The binder covers a mixed patch of helix, strand and loop on the XisI protein from Cyanobacteriota, where exposed phenylalanines lie among lysines, glutamates and a histidine. All structures and effects on binding described here come from computation, not from experiment.

Target sequence: MDNVDRYSNLIKQLLQEYASYKSLNKDIERQFVCDTKNHHYQIVNMGWQNKIRVYGCTLHLDIKDGKIWIQHNTTEIEIAEKLVNLGVPKHDIVIGFHSPFKRKFTEYAVN

Starting antibody Fv: VH: QVQLQESGPGLVKPSETLSLTCTVSGFIVSKNVWHWVRQAPGKGLEWLGVINDMGITEYNTPFTSRLTISVDTSKNQFSLKLSSVTAADTAVYYCARLYSETFDHWGQGTLVTVSS VL: EIVLTQSPDFQSVTPKEKVTITCRASQSVRSDLHWYQQKPDQSPKLLIKHATTLVSGIPSRFSGSGSGTDFTLTINSLEAEDAATYYCQQYYTLPVTFGQGTKLEIK

Co-folded model of the target and the binder:
Amino acid sequence: MDNVDRYSNLIKQLLQEYASYKSLNKDIERQFVCDTKNHHYQIVNMGWQNKIRVYGCTLHLDIKDGKIWIQHNTTEIEIAEKLVNLGVPKHDIVIGFHSPFKRKFTEYAVN
Amino acid sequence: QVQLQESGPGLVKPSETLSLTCTVSGFIVSKNVWHWVRQAPGKGLEWLGVINDMGITEYNTPFTSRLTISVDTSKNQFSLKLSSVTAADTAVYYCARLYSETFDHWGQGTLVTVSS
Amino acid sequence: EIVLTQSPDFQSVTPKEKVTITCRASQSVRSDLHWYQQKPDQSPKLLIKHATTLVSGIPSRFSGSGSGTDFTLTINSLEAEDAATYYCQQYYTLPVTFGQGTKLEIK
Repeated sequence: MDNVDRYSNLIKQLLQEYASYKSLNKDIERQFVCDTKNHHYQIVNMGWQNKIRVYGCTLHLDIKDGKIWIQHNTTEIEIAEKLVNLGVPKHDIVIGFHSPFKRKFTEYAVN
Repeated sequence: QVQLQESGPGLVKPSETLSLTCTVSGFIVSKNVWHWVRQAPGKGLEWLGVINDMGITEYNTPFTSRLTISVDTSKNQFSLKLSSVTAADTAVYYCARLYSETFDHWGQGTLVTVSS
Repeated sequence: EIVLTQSPDFQSVTPKEKVTITCRASQSVRSDLHWYQQKPDQSPKLLIKHATTLVSGIPSRFSGSGSGTDFTLTINSLEAEDAATYYCQQYYTLPVTFGQGTKLEIK
């Protein structure tokens, strides 16, 4: 089993678990949306708060060149730490929402 | 057992170079990102600069002309040199490790006094 | 440079009271905002990372909230040992910046 398949399974496990978490706001749904062929994995929140439409991606991971890219995270999840605890080496994780300059000053991979 | 320990002269004359070393145990210095932070007596925390695992540095703007941070992998140490010091550089100097965008380990701090 | 402004600068509090400290960033740091406790003659100690995550070993009376520009550290039922200076810190961009500090004293 190559690392891409293993990382895909870890990401699916984490995001499916998070999407199943019961929210106090019953009018907001979390959906796990993924493309396992091209390796795009998202949590999308949707629903209504009073009369205002809520819709947006709160978590976006890619697998790119054998590494996990955390492209967006506005959730409370420490996703990079969870991946490390599941056995993903830090050098296989890229914090995609940091600029390339900022990534040089983290413990994760630059690219 | 993780430990960071600052060492160096506690007294430095004005216009001279302040030189400190952080000795690291429990981590490999060349595989981590290291910061220096200082605190003048009775004042807040002031970030000085960073060195990454590739030896690349970035310094806070007021210090760019005076500050050098370096690594000695054979001794598992990293160092601070601050040139042309004045009384305004009197402070407790801390070394710290970056983890998950935070400083999770700090040295105990060492007071450096700049006085003639 | 992102300026972090804490409020209040100083607070004298009675044990068992709830204490709230705020940190306002001059521009969004998303959730890259962290809280430290510093007791006299000691190095800073990390309490809360990424705005809301309590560090292992820190008492559950500490909590953090906020995102973007407005952040809060809360101490539920203050203990005598919580007398210290508290700092917020951002690592969203370099240079790293800290708030000016909030000193808590026990009445």

Residues are numbered sequentially along each chain, not by an antibody scheme. At the start, heavy-chain Val33, Val50, Asn52, Ile56 and Glu58 gather with light-chain Leu94 around target Phe105. Light-chain Asp32, Tyr91 and Tyr92 meet target Lys102, while light-chain Lys49, His50 and Thr53 face the acidic patch of target Glu78 and Glu81. This design is the first running best.

## Variant 1

The binder with heavy-chain V50M and I56Y is predicted to bind far less avidly than the running best. Val50 and Ile56, both in CDR-H2, originally rest against target Phe105. The variant has no reliable pose, so its contacts are unknown. Crowding by one of the larger side chains is plausible, but the pair does not show which. Neither edit is kept.

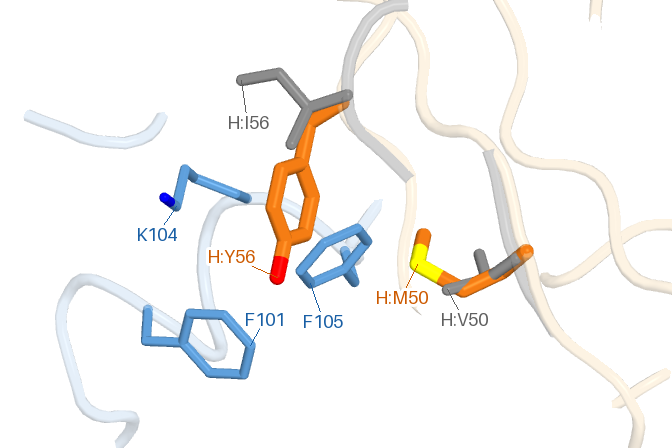
Heavy-chain I56Y and V50M are overlaid on the earlier pose, with old side chains gray, new ones orange, and target Phe101, Lys104 and Phe105 blue. Dashes in these pictures mark polar contacts in a single prediction; the text counts only contacts that most of the models share.

## Variant 2

If heavy-chain V50G and light-chain T53H go ahead, the running best is expected to remain much the better binder. Glycine removes the side chain that meets target Phe105, and histidine replaces a CDR-L2 threonine that lies against target Glu78 and hydrogen-bonds to it. Either loss could matter, and the new complex is too uncertain to tell. Both edits are dropped.

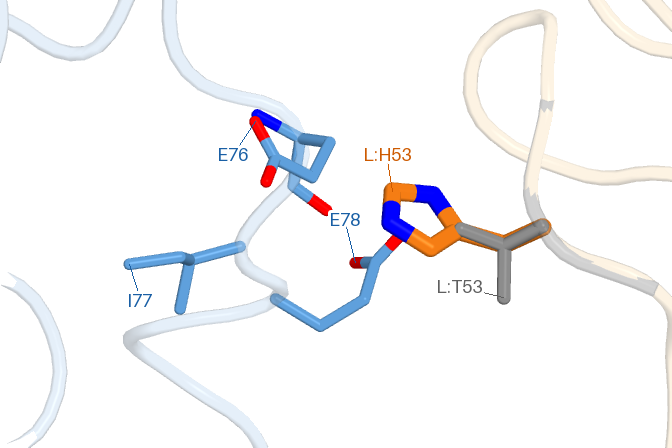
Light-chain T53H is overlaid on the earlier pose beside target Glu76, Ile77 and Glu78.

## Variant 3

The light-chain R30Q edit leaves predicted affinity about where it is. In CDR-L1, Arg30 only grazes target His72, Asn73 and Thr74, whereas glutamine settles against target Thr74 and Phe97. Among other shifts, light-chain Asp32 trades its salt bridge with target Lys102 for a hydrogen bond to target His98, and heavy-chain Glu101 loses its bond to that histidine. Gains and losses appear to cancel, and Arg30 stays.

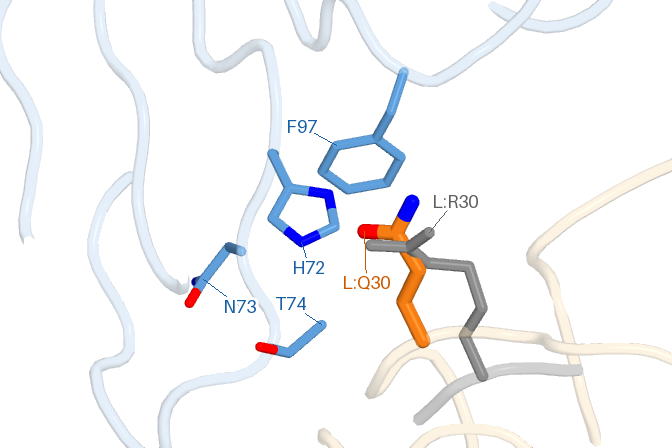
Light-chain R30Q is shown with target His72, Asn73, Thr74 and Phe97.

## Variant 4

For heavy-chain E101Q with light-chain D32V, the model expects binding to fall. In the running best, Glu101 of CDR-H3 hydrogen-bonds to target His98, and Asp32 of CDR-L1 pairs with target Lys102. Removing both negative charges may leave that lysine poorly compensated, though no dependable pose confirms this. The pair is set aside.

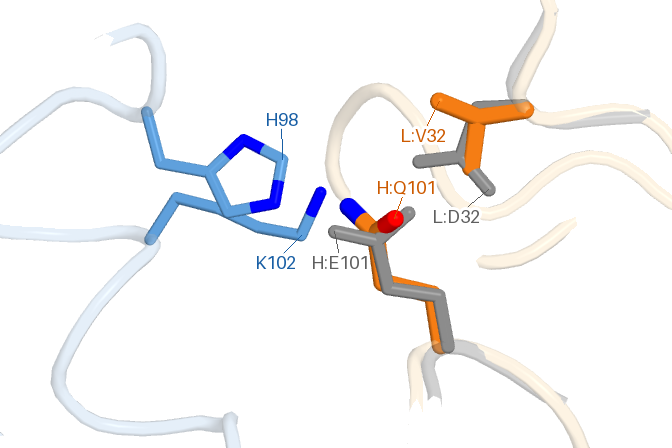
Heavy-chain E101Q and light-chain D32V are overlaid on the earlier pose near target His98 and Lys102.

## Variant 5

The binder with heavy-chain V50L and light-chain R30L should, by the model, bind far less avidly than the running best. Its placement is uncertain. Arg30 has only a glancing contact near target Thr74 and tolerates glutamine, so suspicion falls on the loss of Val50. Leucine is also hydrophobic, but its longer, differently branched shape may fit poorly against target Phe105. Neither edit is kept.

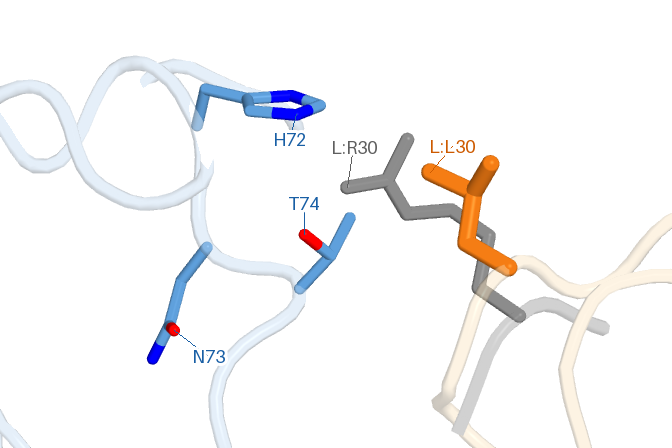
Light-chain R30L is shown with target His72, Asn73 and Thr74.

## Variant 6

If heavy-chain E101V goes ahead, the running best is predicted to stay the better binder. Valine can neither reproduce the glutamate's hydrogen bond to target His98 nor supply its charge. The new contacts are unresolved, but this lone edit suggests that the polar, acidic end of Glu101 is useful. Glutamate stays.

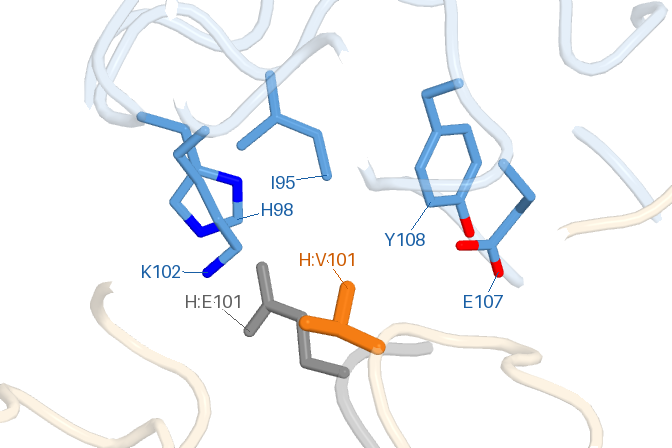
Heavy-chain E101V is shown among target Ile95, His98, Lys102, Glu107 and Tyr108.

## Variant 7

The light-chain L94S edit compromises predicted affinity. Leu94 in CDR-L3 lies against target Phe101 and Phe105. The variant cannot be placed with confidence, but a small polar serine would probably leave those rings less well covered. Leucine stays.

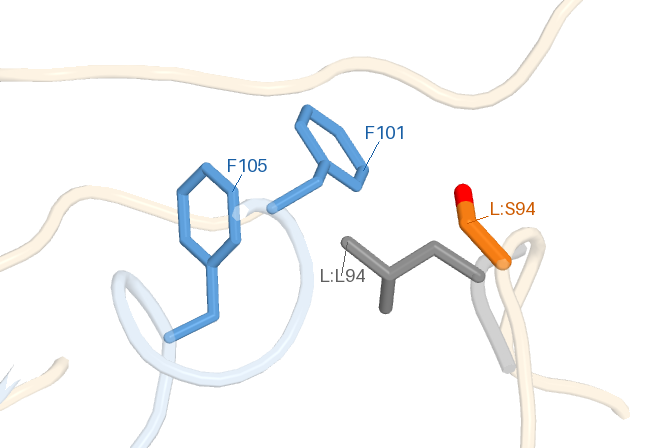
Light-chain L94S is overlaid on the earlier pose beside target Phe101 and Phe105.

## Variant 8

For heavy-chain S100N with light-chain S31N, the model expects binding to rise. In CDR-H3, Asn100 keeps the serine's backbone hydrogen bond to target Glu107 and adds hydrogen bonds to target Glu78 and Tyr108. Its amide reaches farther than a serine hydroxyl and offers both a donor and an acceptor.

In CDR-L1, Ser31 has no lasting contact and Asn31 merely brushes target Thr75, while neighboring light-chain Arg30 comes to rest on target Phe97. Asn100 looks like the larger contributor, though it is not tested alone. Both edits enter the running best.

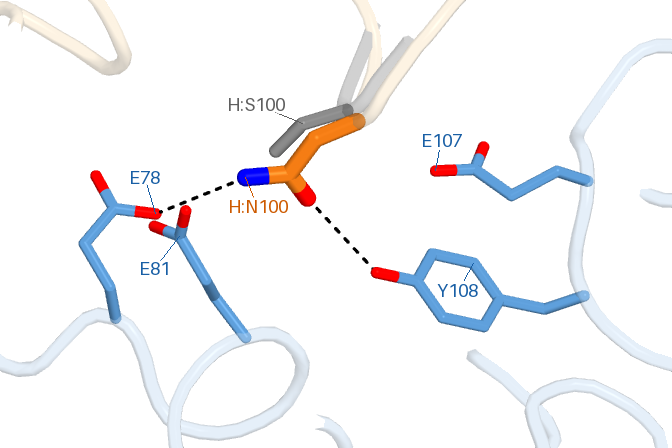
Heavy-chain S100N is shown with target Glu78, Glu81, Glu107 and Tyr108.

## Variant 9

The binder with heavy-chain V33A and E58D is expected to bind far less avidly than the running best. Val33 in CDR-H1 now only skims target Phe105 and Thr106, while Glu58 in CDR-H2 lies along target Phe101 and Phe105. Both edits shorten a side chain without changing its charge, so lost reach toward the rings is a reasonable inference, although no firm pose emerges. Both are dropped.

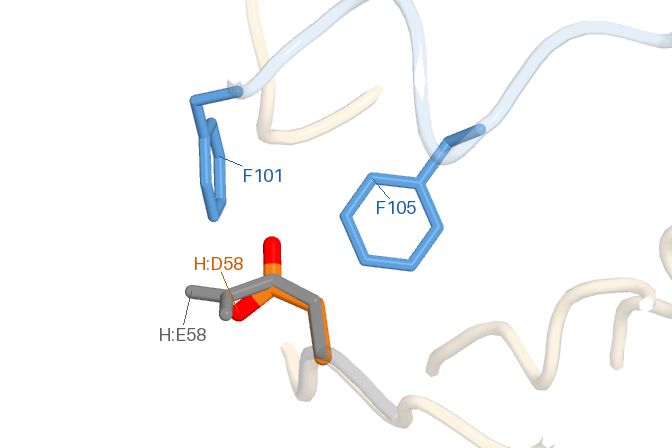
Heavy-chain E58D is overlaid on the earlier pose next to target Phe101 and Phe105.

## Variant 10

If heavy-chain V50F and E101V go ahead, the running best remains the better binder by a wide predicted margin. The variant's geometry is unresolved. E101V removes the group that bonds to target His98 and is already unfavorable alone, while phenylalanine may overfill the space that Val50 occupies beside target Phe105. Neither edit is kept.

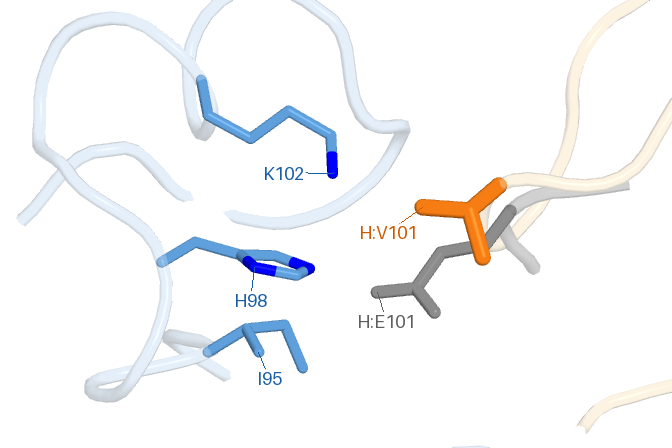
Heavy-chain E101V is overlaid on the earlier pose near target Ile95, His98 and Lys102.

## Variant 11

Together, the heavy-chain I56Y and light-chain Y92N edits boost predicted affinity. Where Ile56 meets only target Phe105, Tyr56 also lies against target Lys104, as suits a broad ring beside a long lysine side chain. In CDR-L3, Asn92 gives up the backbone hydrogen bond from Tyr92 to target Lys102 and sits loosely by that lysine and target His98.

The wider packing may explain the gain, but the edits are not separated. Since Tyr56 is accommodated here, V50M becomes the likelier problem in variant 1. Both new edits join the running best.

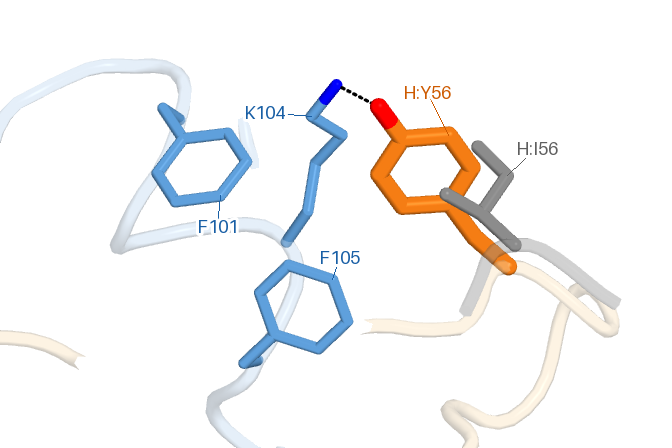
Heavy-chain I56Y is shown with target Phe101, Lys104 and Phe105.

## Variant 12

For light-chain D32V, the model expects binding to rise. By this stage Asp32 has lost its salt bridge and only grazes target His98 and Lys102. Valine makes just a light contact with the histidine, which explains little. The benefit may be indirect, as heavy-chain Glu101 gains packing against target Ile95, and light-chain Leu94 against target Lys102. Unlike variant 4, this design retains the Glu101 charge, though it also differs elsewhere. D32V is carried forward.

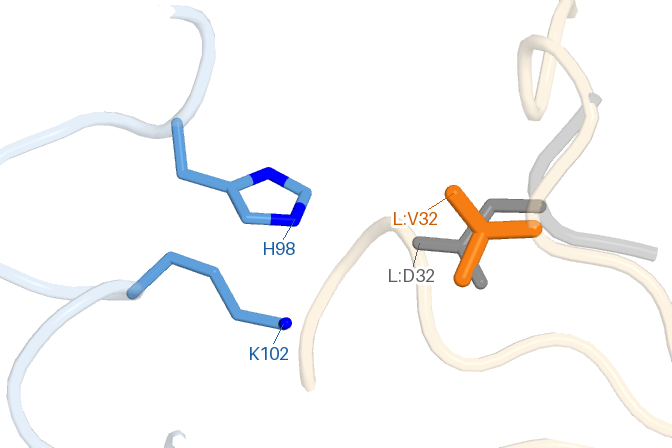
Light-chain D32V is shown with target His98 and Lys102.

## Variant 13

The binder with light-chain Y91L and N92D is predicted to bind far less avidly than the running best. Tyr91 in CDR-L3 lies against target Lys102, makes a backbone hydrogen bond to it, and also bonds to the backbone of target Phe105. Leucine lacks both ring and hydroxyl, while Asp92 adds charge at a loosely engaged position. Losing Tyr91 seems the likelier cause, though there is no trustworthy pose. Both edits are dropped.

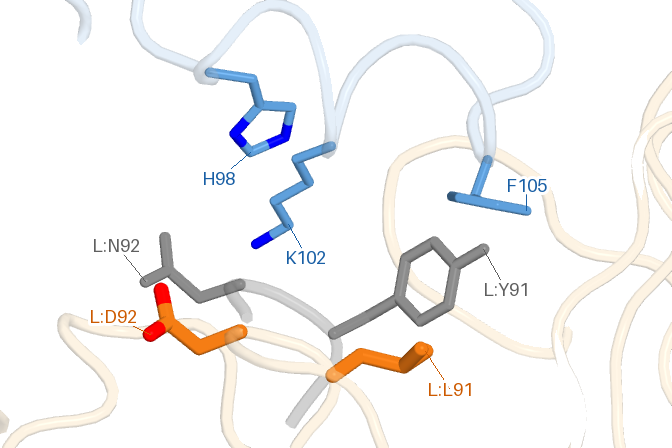
Light-chain Y91L and N92D are shown with target His98, Lys102 and Phe105.

## Variant 14

If light-chain Y91Q goes ahead, the running best is expected to be by far the better binder. The new contacts are again uncertain, but this edit isolates the position. Glutamine can form hydrogen bonds, yet its flexible chain apparently cannot replace a rigid ring that flanks target Lys102 and holds a hydroxyl at the backbone of target Phe105. Tyrosine stays.

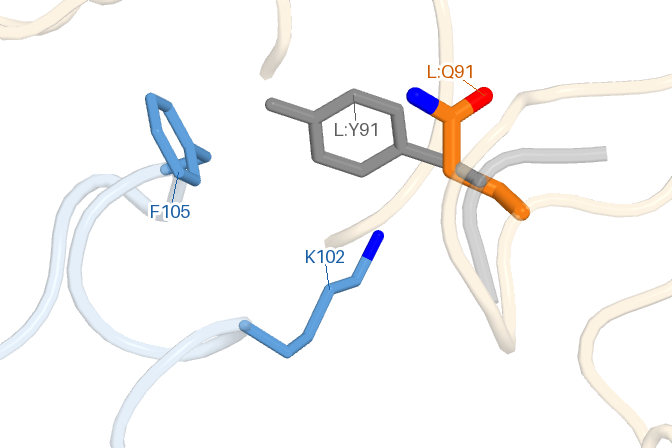
Light-chain Y91Q is shown beside target Lys102 and Phe105.

## Variant 15

The heavy-chain E101Q and light-chain R30G edits severely compromise predicted affinity. Glu101 now touches target Ile95, hydrogen-bonds to target His98 and forms a salt bridge with target Lys102. Gln101 hydrogen-bonds to the latter two and rests on the histidine, but loses the charge pairing and the Ile95 contact.

Gly30 gives up the arginine's packing on target Phe97 and its hydrogen bond to that residue's backbone. Heavy-chain Tyr99 also loses its bond to target Glu81. Any of these losses may contribute, and neither edit is kept.

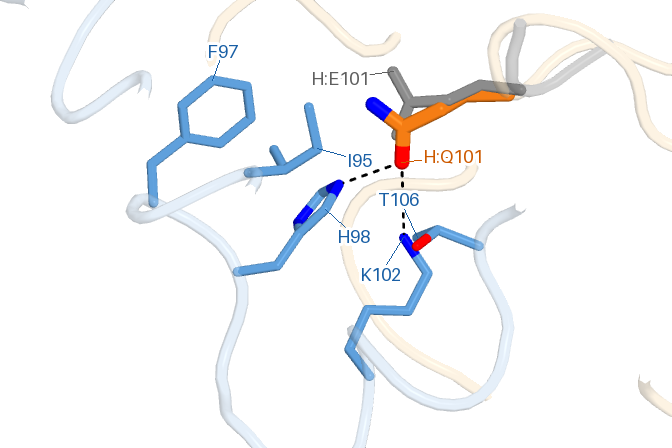
Heavy-chain E101Q is shown among target Ile95, Phe97, His98, Lys102 and Thr106.

## Variant 16

For heavy-chain Y99F with light-chain Y91E, the model expects binding to fall steeply. Without a hydroxyl, Phe99 in CDR-H3 loses the hydrogen bond to target Glu81 and lies against target Lys90 and Glu107. Glu91 keeps the backbone bond to target Lys102 and gains a salt bridge there, but loses the tyrosine's packing and its bond to the backbone of target Phe105.

Nearby packing also shifts, with heavy-chain Leu98 leaving target Thr106. The new salt bridge evidently does not repay the combined losses, and both edits are dropped.

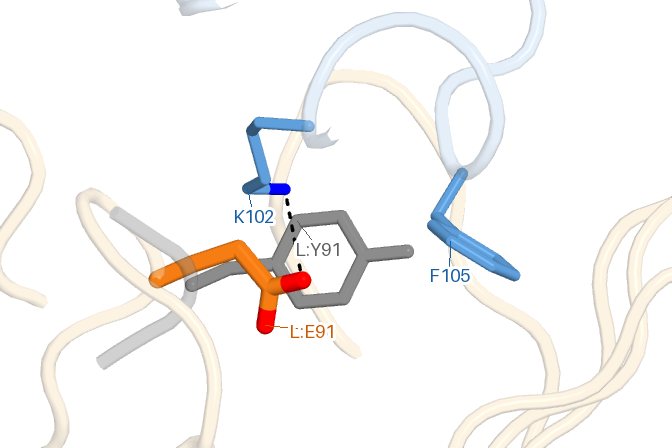
Light-chain Y91E is shown beside target Lys102 and Phe105.

## The overall best

Variant 12 ranks highest, with predicted binding far better than that of the start. It carries heavy-chain I56Y and S100N and light-chain S31N, D32V and Y92N, and its interface is modelled with confidence.

Final sequence: VH: QVQLQESGPGLVKPSETLSLTCTVSGFIVSKNVWHWVRQAPGKGLEWLGVINDMGYTEYNTPFTSRLTISVDTSKNQFSLKLSSVTAADTAVYYCARLYNETFDHWGQGTLVTVSS VL: EIVLTQSPDFQSVTPKEKVTITCRASQSVRNVLHWYQQKPDQSPKLLIKHATTLVSGIPSRFSGSGSGTDFTLTINSLEAEDAATYYCQQYNTLPVTFGQGTKLEIK

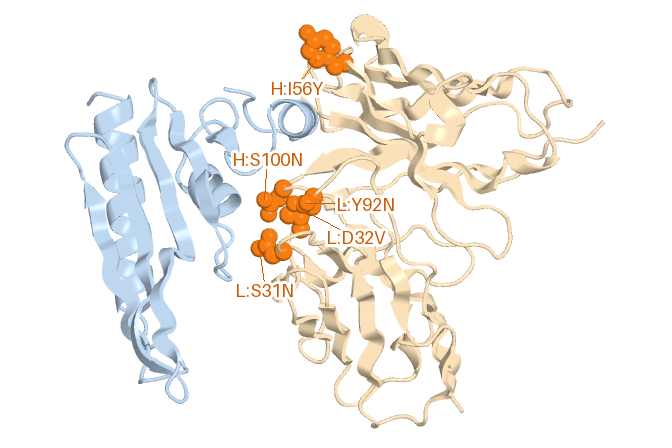
The whole final complex is shown with the target pale blue, the binder pale orange, and side chains that differ from the start as orange spheres.

## What this target wants

Around target Phe101 and Phe105, the predictions favor close, well-fitted packing from light-chain Leu94 and heavy-chain Val50, Asn52, Tyr56 and Glu58. Serine in place of that leucine is unfavorable, as is shortening heavy-chain Val33 and Glu58 together. Every replacement of Val50, smaller or larger, fares far worse, although each comes with a second edit.

Around target His98 and Lys102, they favor tyrosine at light-chain 91 and glutamate at heavy-chain 101. With that glutamate in place, valine is preferred to aspartate at light-chain 32, so more negative charge near the lysine does not automatically help. Light-chain Arg30 is exchangeable for glutamine early on, but later engages target Phe97 and appears worth keeping.

At target Glu78 and Glu81, the favored design offers polar partners: heavy-chain Tyr99 and Asn100, and light-chain Lys49, His50 and Thr53. Overall, the predictions favor extending hydrogen bonds and packing from heavy-chain 100 and 56, while avoiding a resized heavy-chain Val50, a neutralized heavy-chain Glu101, or the loss of light-chain Tyr91 or Leu94.